The target is an ATP-binding protein from Streptomyces: MTAGEARDTVRHLLDGHYAARGGPSGTEVADALLVTSELVTNANRHGGGLTAFSAHVVHGELMLQITDRSPLSPHVLEAERSTPGGFGWALASRLCRTLYVRPLPDGSGKTIVACLPL

The starting binder is a nanobody: QVQLQESGGGLVQAGGSLRLSCAASGSTFELLAMGWYRQAPGKQREFVAISYRRLKFYAGSVKGRFTISRDNAKNTVYLQMNSLEPEDTAVYYCNVLTLYGEYWGQGTQVTVSA

A model of the two together, with the target as the first chain:
């Protein structure tokens, strides 16, 4: 799955969410799309490849789950000056209400769980 | 589609300054974020700085020396590079994220001599 496909998934989900609400009151959709794009890009560029993606609206928040093939923490990767890194974790840290990493039980990767206000 | 035009690169001595510009044209009404990446010879392209709304993010290696700014009326992002070091030598690429896609400029060379 590309970052563009993930953004399209999130956009369609949020269009449905806001249909009964008259639209977002602020930057909620733009924030969600940018965080989605950067976390999926990080998974593909730095995480060894995206292996699973899900997006759901739960209790008035967008919950994203991005799974990749690297067990390394995103903040460890961004802290290394010699390693190519994005701003996706830093961005998500500023915009998400909830953000954490869940290692896969077999050590084959990790899932990032990100919740954004709607 | 979005087209990007970078400018402002060049040769400068260590300790000097340069200002890069990147103007976006085409379908620009959905610009979300504008920023800069760089690639030194034999290395992977790395993040430098990005501007999104009032938020600005910087790579650790440039924080305090580089300043990103944006003129939304001109759809232009700038990178003010101060206290340049030879390790800053690279091709600098403009990067733009829109609602529907990601776009890259052709790059502008920055060379910092000792």
């Amino acid at each position: 799955m590309t970052a563009g496909e993930a953004r399209d998934t999130v956009r369609h989900l949020l269009d449905g969410h806001y249909a009964a609400r008259g639209g977002p009151s602020g930057t909620e959709v733009a924030d969600a799309l940018l965080v989605t794009s950067e976390l999926v890009t990080n998974a593909n560029r730095h995480g060894g490849g995206l292996t699973a993606f899900s997006a759901h609206v739960v209790h008035g928040e967008l919950m994203l789950q991005i799974t990749d093939r690297s067990p390394l923490s995103p903040h460890v990767l961004e802290a290394e000056r010699s390693t190519p890194g994005g701003f996706g974790w830093a961005l998500a840290s500023r915009l998400c209400r909830t953000l954490y990493v869940r290692p896969l039980p077999d050590g084959s990767g990790k899932t990032i769980v990100a919740c954004l206000p709607l | 589609q979005v087209q990007l035009q970078e400018s402002g690169g060049g040769l400068v001595q260590a300790g000097g300054s340069l200002r890069l510009s990147c103007a976006a044209s085409g379908s620009t009404f959905e610009l979300l974020a504008m920023g800069w990446y760089r690639q030194a010879p034999g290395k992977q392209r790395e993040f430098v700085a990005i501007s999104y709304r009032r938020l600005k993010f910087y790579a650790g290696s440039v924080k305090g020396r580089f300043t990103i700014s944006r003129d939304n009326a001109k759809n232009t992002v700038y990178l003010q590079m101060n206290s340049l070091e030879p390790e800053d030598t690279a091709v600098y690429y403009c990067n733009v994220l829109t609602l529907y896609g990601e776009y890259w400029g052709q790059g502008t060379q920055v060379t910092v001599s000792a």

The site is mostly helical. It offers hydrophobic target residues such as Leu34, Phe87 and Leu91, the acids Asp31 and Glu38, and the basic Arg7, Arg11 and Arg94. Numbering runs sequentially along each chain, without an antibody scheme.

Every structure and outcome here is computed rather than measured. Each mutant is built on and compared with the reference, the best design so far.

## Tyr52→Phe and Gly101→Trp

Problem: Should I prioritize Tyr52→Phe with Gly101→Trp?

Solution: No; predicted binding falls sharply. In the reference, Tyr52 in the binder's CDR2 loop hydrogen-bonds to target Asp31, while Gly101 in CDR3 grazes target Arg7. The mutant has no reliable pose, perhaps from losing the hydroxyl, adding bulk, or both.

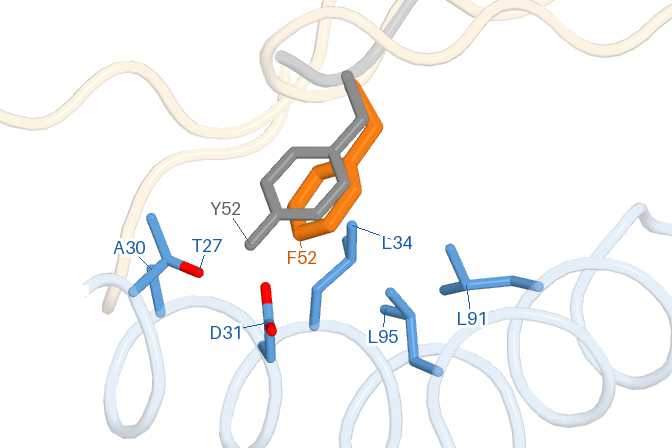
Tyr52→Phe laid onto the reference pose, with the old side chain gray, the new one orange, and target residues including Asp31 and Leu34 blue. These views use one predicted model apiece and draw its polar contacts as dashes; the text goes by what most predictions agree on, which may be fewer bonds.

## Thr28→Gly and Leu99→Met

Problem: Is Thr28→Gly with Leu99→Met an upgrade or a downgrade?

Solution: A predicted upgrade, and both mutations enter the reference. In CDR3, Met99 keeps leucine's contact with target Leu33, reaches target Val29 and adds a backbone hydrogen bond to target Arg11. Position 28 in CDR1 makes no lasting contact either way. The longer, flexible methionine may fit better, but neither mutation is tested alone.

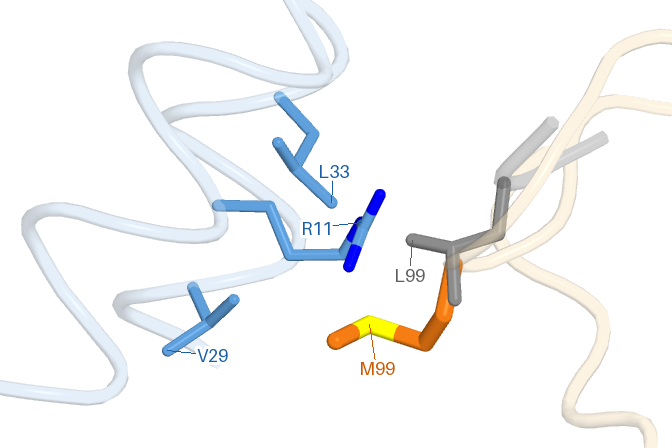
Leu99→Met beside target Arg11, Val29 and Leu33.

## Ala33→Asp and Phe57→Tyr

Problem: Is Ala33→Asp with Phe57→Tyr a neutral change?

Solution: No, it is predicted to be very detrimental. Ala33 in CDR1 touches target Leu34, and Phe57 in CDR2 nestles among target Phe87, Ala90, Leu91 and Arg94. Adding polarity at these largely greasy spots may explain why the mutant cannot be placed confidently.

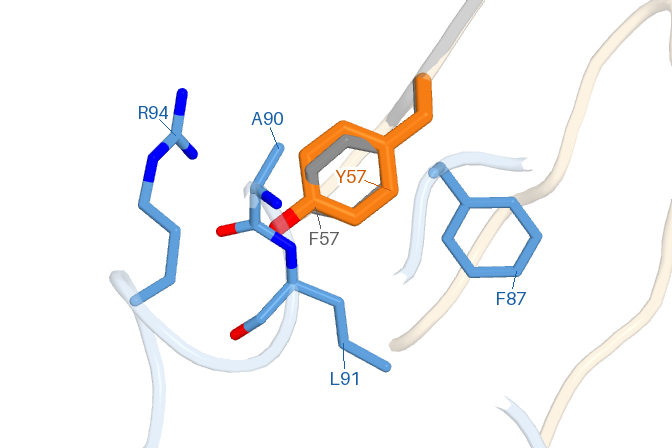
Phe57→Tyr laid onto the reference pose, near target Phe87 and Leu91.

## Tyr52→Phe and Phe57→Leu

Problem: Does binding go down after Tyr52→Phe and Phe57→Leu?

Solution: Yes, modelled binding drops steeply. The binder loses the hydroxyl facing target Asp31 and the ring against target Phe87. No dependable pose emerges, and either loss could be responsible.

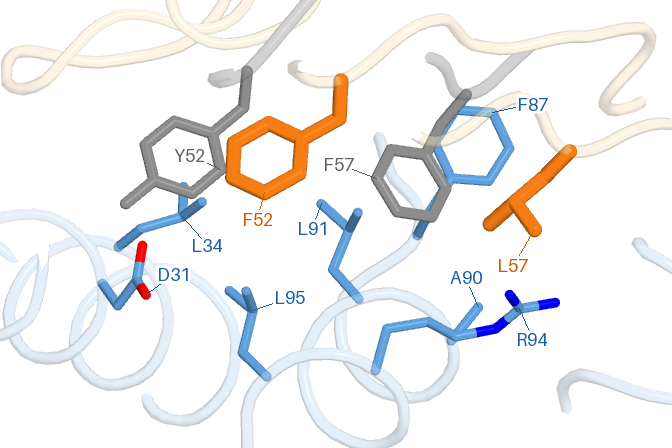
Tyr52→Phe and Phe57→Leu with target Asp31, Leu34 and Phe87.

## Leu55→Ile

Problem: Does Leu55→Ile affect binding?

Solution: It seems to: predicted binding weakens greatly. Leu55 in CDR2 rests against target Arg94. Isoleucine branches closer to the backbone, which may disturb the loop, though there is no trustworthy pose to confirm this.

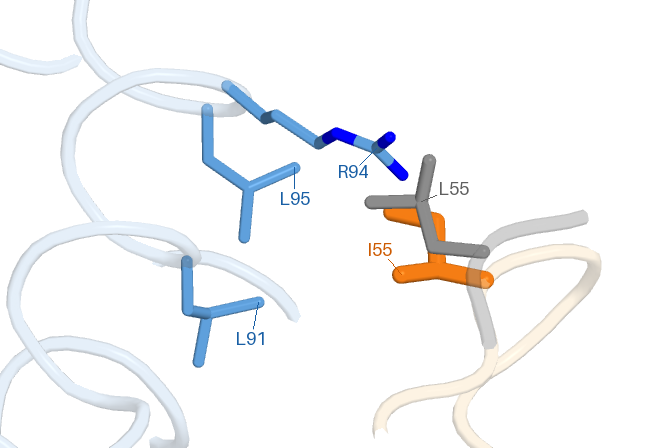
Leu55→Ile near target Arg94 and Leu95.

## Ile50→Phe and Tyr52→Thr

Problem: Should Ile50→Phe with Tyr52→Thr be a priority?

Solution: No; computed binding falls. Ile50 in CDR2 touches target Phe87, whereas Phe50 finds no stable partner. Thr52 keeps target Leu34 but loses the hydrogen bonds to target Asp31. The binder shifts and its Arg54 pairs with that aspartate, apparently without making up the loss.

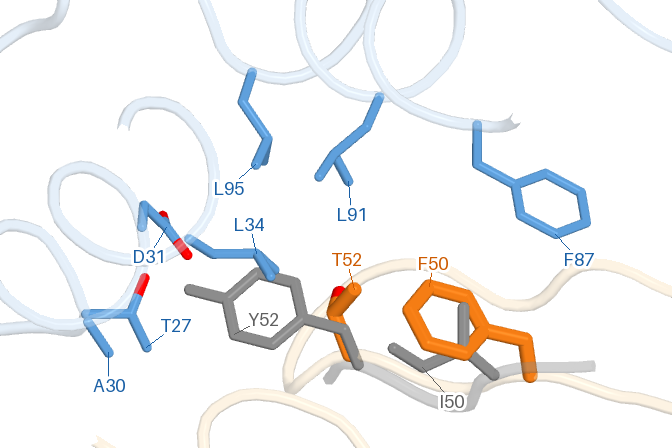
Ile50→Phe and Tyr52→Thr with target Asp31, Leu34 and Phe87.

## Leu55→Lys and Met99→Pro

Problem: Is Leu55→Lys with Met99→Pro a step up or down?

Solution: A large predicted step down, with no settled pose. Lysine brings positive charge near target Arg94, and proline constrains a backbone that hydrogen-bonds to target Arg11 in the reference. Either could hurt.

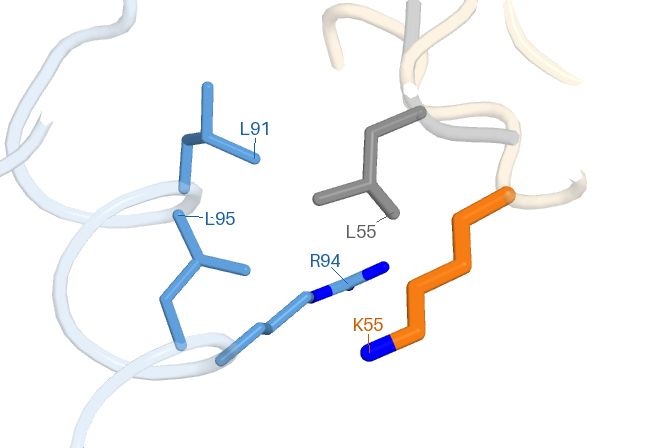
Leu55→Lys near target Arg94 and Leu95.

## Ala33→Ile and Leu55→Met

Problem: Is Ala33→Ile with Leu55→Met neutral for binding?

Solution: No, the prediction is much worse. Both positions stay hydrophobic, yet the binder's placement becomes uncertain. Isoleucine may crowd target Leu34, or methionine may sit poorly against target Arg94.

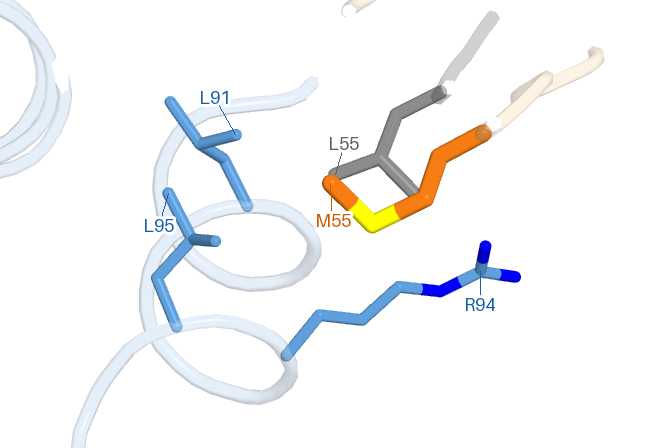
Leu55→Met near target Leu91 and Arg94.

## Arg53→Gln and Gly101→Glu

Problem: Does binding drop after Arg53→Gln and Gly101→Glu?

Solution: Yes, it is predicted to drop. Arg53 in CDR2 forms a salt bridge with target Asp31 and a hydrogen bond to target Thr27. Neutral glutamine merely leans on that threonine, and binder Glu101 makes no steady contact. The lost polar links are a plausible cause, though not isolated here.

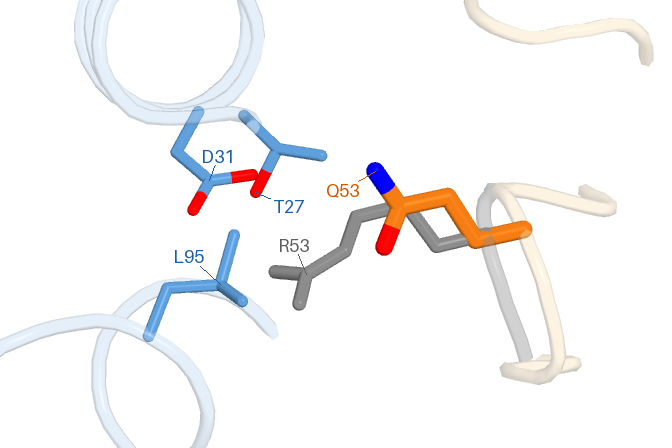
Arg53→Gln beside target Thr27 and Asp31.

## Tyr52→Asn and Tyr100→Gln

Problem: Do Tyr52→Asn and Tyr100→Gln affect binding?

Solution: They seem to: modelled binding weakens severely. Asn52 touches target Leu34 but no longer bonds to target Asp31. In CDR3, Gln100 gives up tyrosine's packing against target Arg11. These smaller amides may lack the rings' reach and surface.

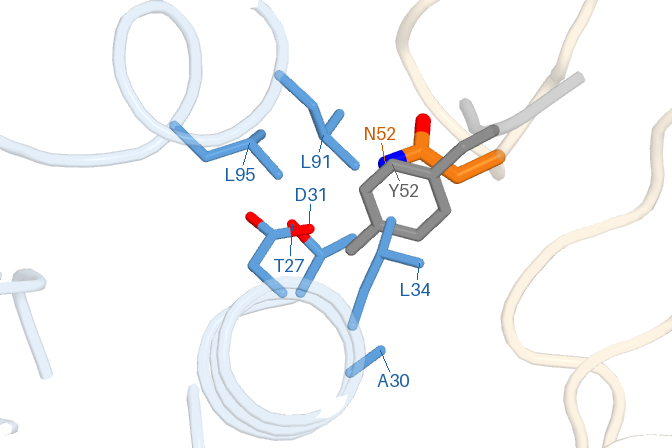
Tyr52→Asn beside target Asp31 and Leu34.

## Tyr52→Thr

Problem: Should I prioritize Tyr52→Thr on its own?

Solution: No; predicted binding falls sharply, leaving no convincing pose. Threonine has a hydroxyl but is probably too short to deliver it to target Asp31. The earlier pairing with Ile50→Phe fares less badly, for reasons the contacts leave unclear.

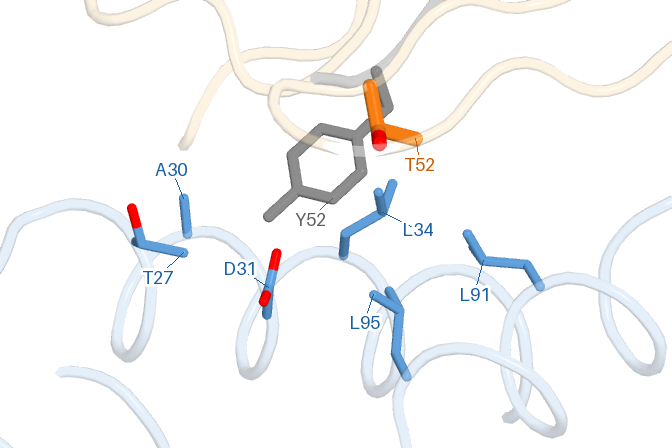
Tyr52→Thr beside target Asp31 and Leu34.

## Phe57→Leu

Problem: Is Phe57→Leu alone an upgrade or a downgrade?

Solution: A major predicted downgrade. Leucine retains target Leu91 but lets go of target Phe87, Ala90 and Arg94, and binder Ile50, Tyr52 and Met99 also lose packing. Hydrophobicity without the broad ring seems insufficient.

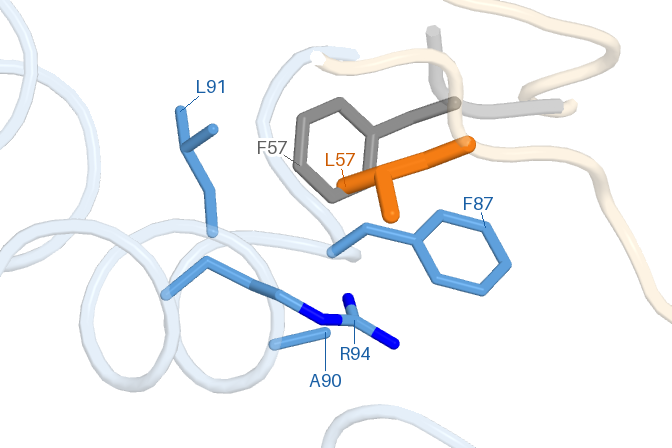
Phe57→Leu among target Phe87, Ala90, Leu91 and Arg94.

## Phe57→His

Problem: Is Phe57→His a neutral change?

Solution: No, it is computed to be very harmful, and no clear pose emerges. Histidine is aromatic but smaller and more polar, probably a poor match for target Phe87 and Leu91.

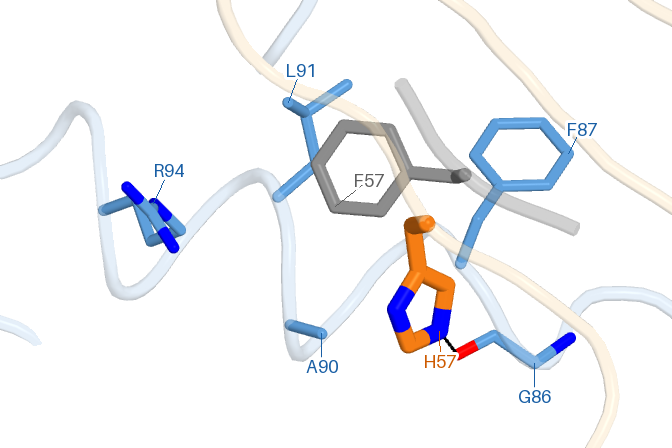
Phe57→His among target Phe87, Ala90 and Leu91.

## Arg53→Ser

Problem: Does binding go down after Arg53→Ser?

Solution: Yes, predicted binding plunges, and the pose is unresolved. Serine has neither arginine's charge for target Asp31 nor its length for target Thr27. Glutamine keeps the threonine contact, which may explain that earlier mutant's milder loss.

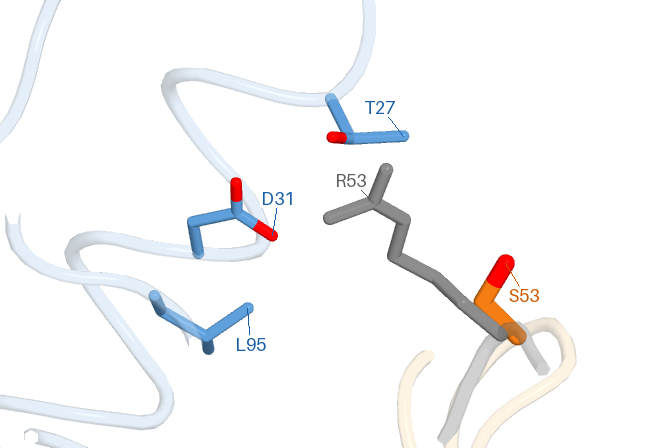
Arg53→Ser beside target Thr27 and Asp31.

## Tyr52→Ser

Problem: Does Tyr52→Ser make a difference?

Solution: It seems to: expected binding is far weaker. Serine only brushes target Leu34 and loses the bonds to target Asp31. Binder Arg54 pairs with that acid instead, but again appears unable to replace the tyrosine.

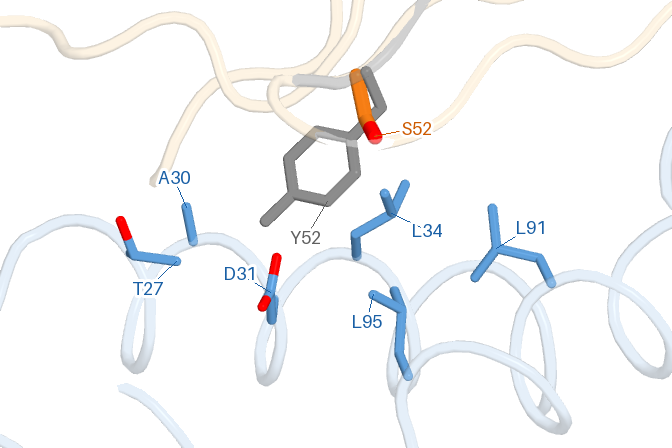
Tyr52→Ser beside target Asp31 and Leu34.

## Leu97→Lys

Problem: Should I prioritize Leu97→Lys?

Solution: Yes; predicted binding rises sharply, and this mutant becomes the reference. Leu97 in CDR3 lies against target Arg7 and Leu34. Lysine keeps the Leu34 contact, reaches target Phe87 and forms a salt bridge with target Glu38. Its hydrocarbon stem and charged tip seem to suit a greasy patch bordered by an acid.

Elsewhere, binder Lys56 and Met99 gain backbone hydrogen bonds to target Arg94 and Arg7 respectively, while binder Ala33 loses touch with target Leu34.

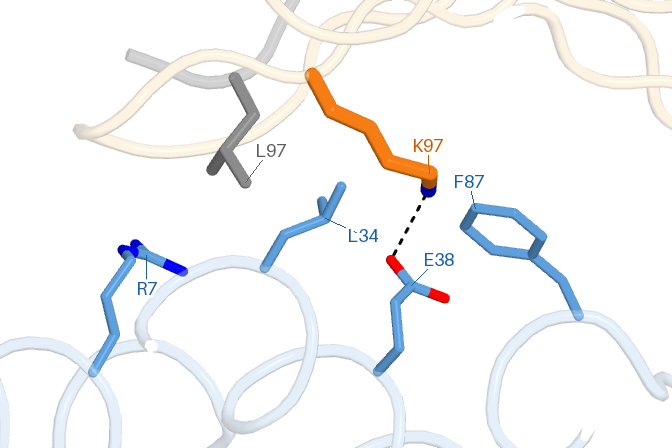
Leu97→Lys with target Arg7, Leu34, Glu38 and Phe87.

## Leu55→Val and Lys97→Tyr

Problem: Is Leu55→Val with Lys97→Tyr an upgrade or a downgrade?

Solution: A steep predicted downgrade. Tyr97 trades the salt bridge with target Glu38 for a hydrogen bond and loses target Phe87. Val55 rests on target Arg94, but binder Lys56 loses its backbone bond there. Both mutations may contribute.

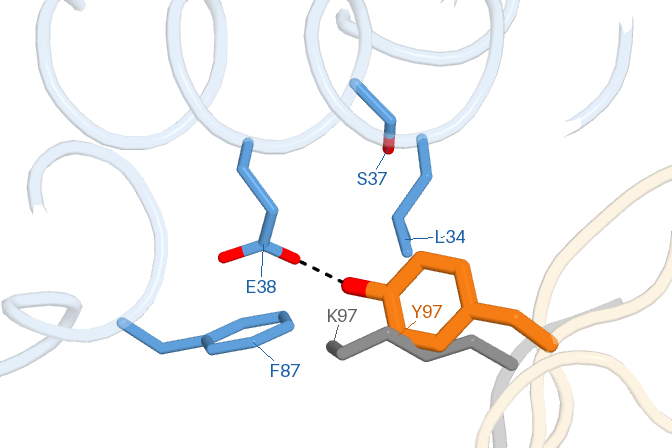
Lys97→Tyr with target Leu34, Glu38 and Phe87.

## Lys97→Asn

Problem: Is Lys97→Asn neutral for binding?

Solution: No, it is predicted to be detrimental. Asparagine keeps target Leu34 and hydrogen-bonds to target Arg7, but loses target Glu38 and Phe87. This suggests that lysine's charge and reach matter.

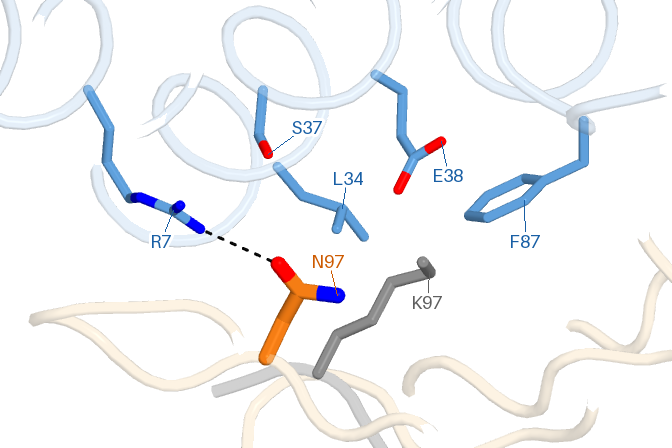
Lys97→Asn with target Arg7, Leu34 and Glu38.

## Phe57→Val and Lys97→Arg

Problem: Does binding fall after Phe57→Val and Lys97→Arg?

Solution: Yes, modelled binding falls a long way. Arg97 preserves the salt bridge with target Glu38 but loses target Leu34, while Val57 loses target Leu91 and Arg94. Other Phe57 mutants make valine a likely culprit, although arginine is not tested alone.

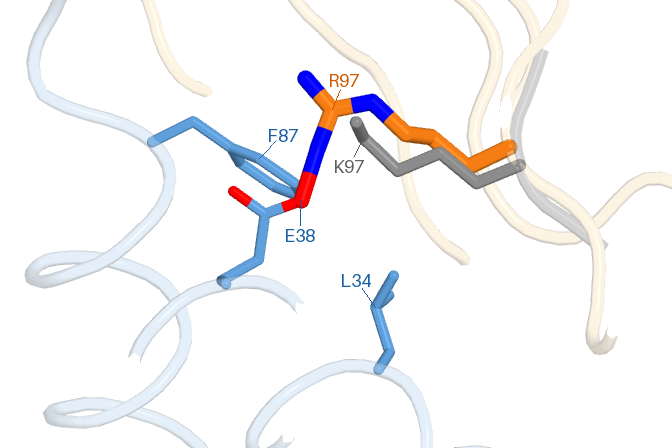
Lys97→Arg with target Leu34, Glu38 and Phe87.

## What this target wants

The best design carries Thr28→Gly, Leu97→Lys and Leu99→Met, and is predicted to bind far better than the start, with a confidently modelled interface: QVQLQESGGGLVQAGGSLRLSCAASGSGFELLAMGWYRQAPGKQREFVAISYRRLKFYAGSVKGRFTISRDNAKNTVYLQMNSLEPEDTAVYYCNVKTMYGEYWGQGTQVTVSA

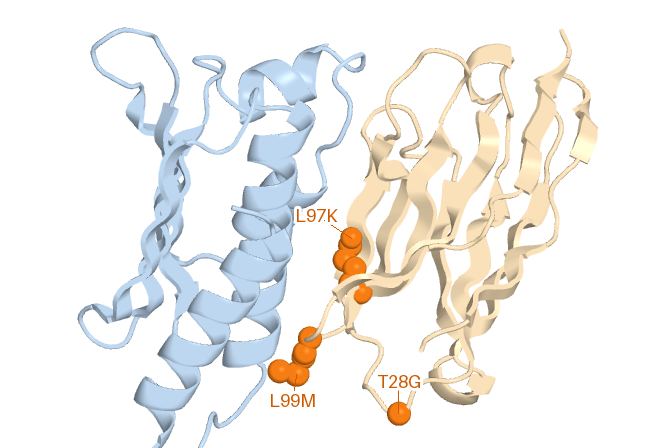
The final complex, with the target pale blue, the binder pale orange and side chains that differ from the start as orange spheres.

In CDR2, the predictions favor Tyr52, which hydrogen-bonds to target Asp31 while packing against target Leu34, and Phe57, whose nonpolar ring covers the patch around target Phe87 and Leu91. They also favor keeping binder Arg53 and Leu55, although the final contacts explain this only partly: the arginine just packs against target Thr27, and the leucine hardly meets the target.

In CDR3, they favor a long, positive side chain at 97, with lysine the best tried for reaching target Glu38. Flexible, hydrophobic Met99, introduced together with Gly28, lies against target Leu33, and aromatic Tyr100 rests on target Arg11.

The predictions argue against shortening binder residues 52 or 53, making 57 smaller or more polar, reshaping 55, or removing the charge at 97.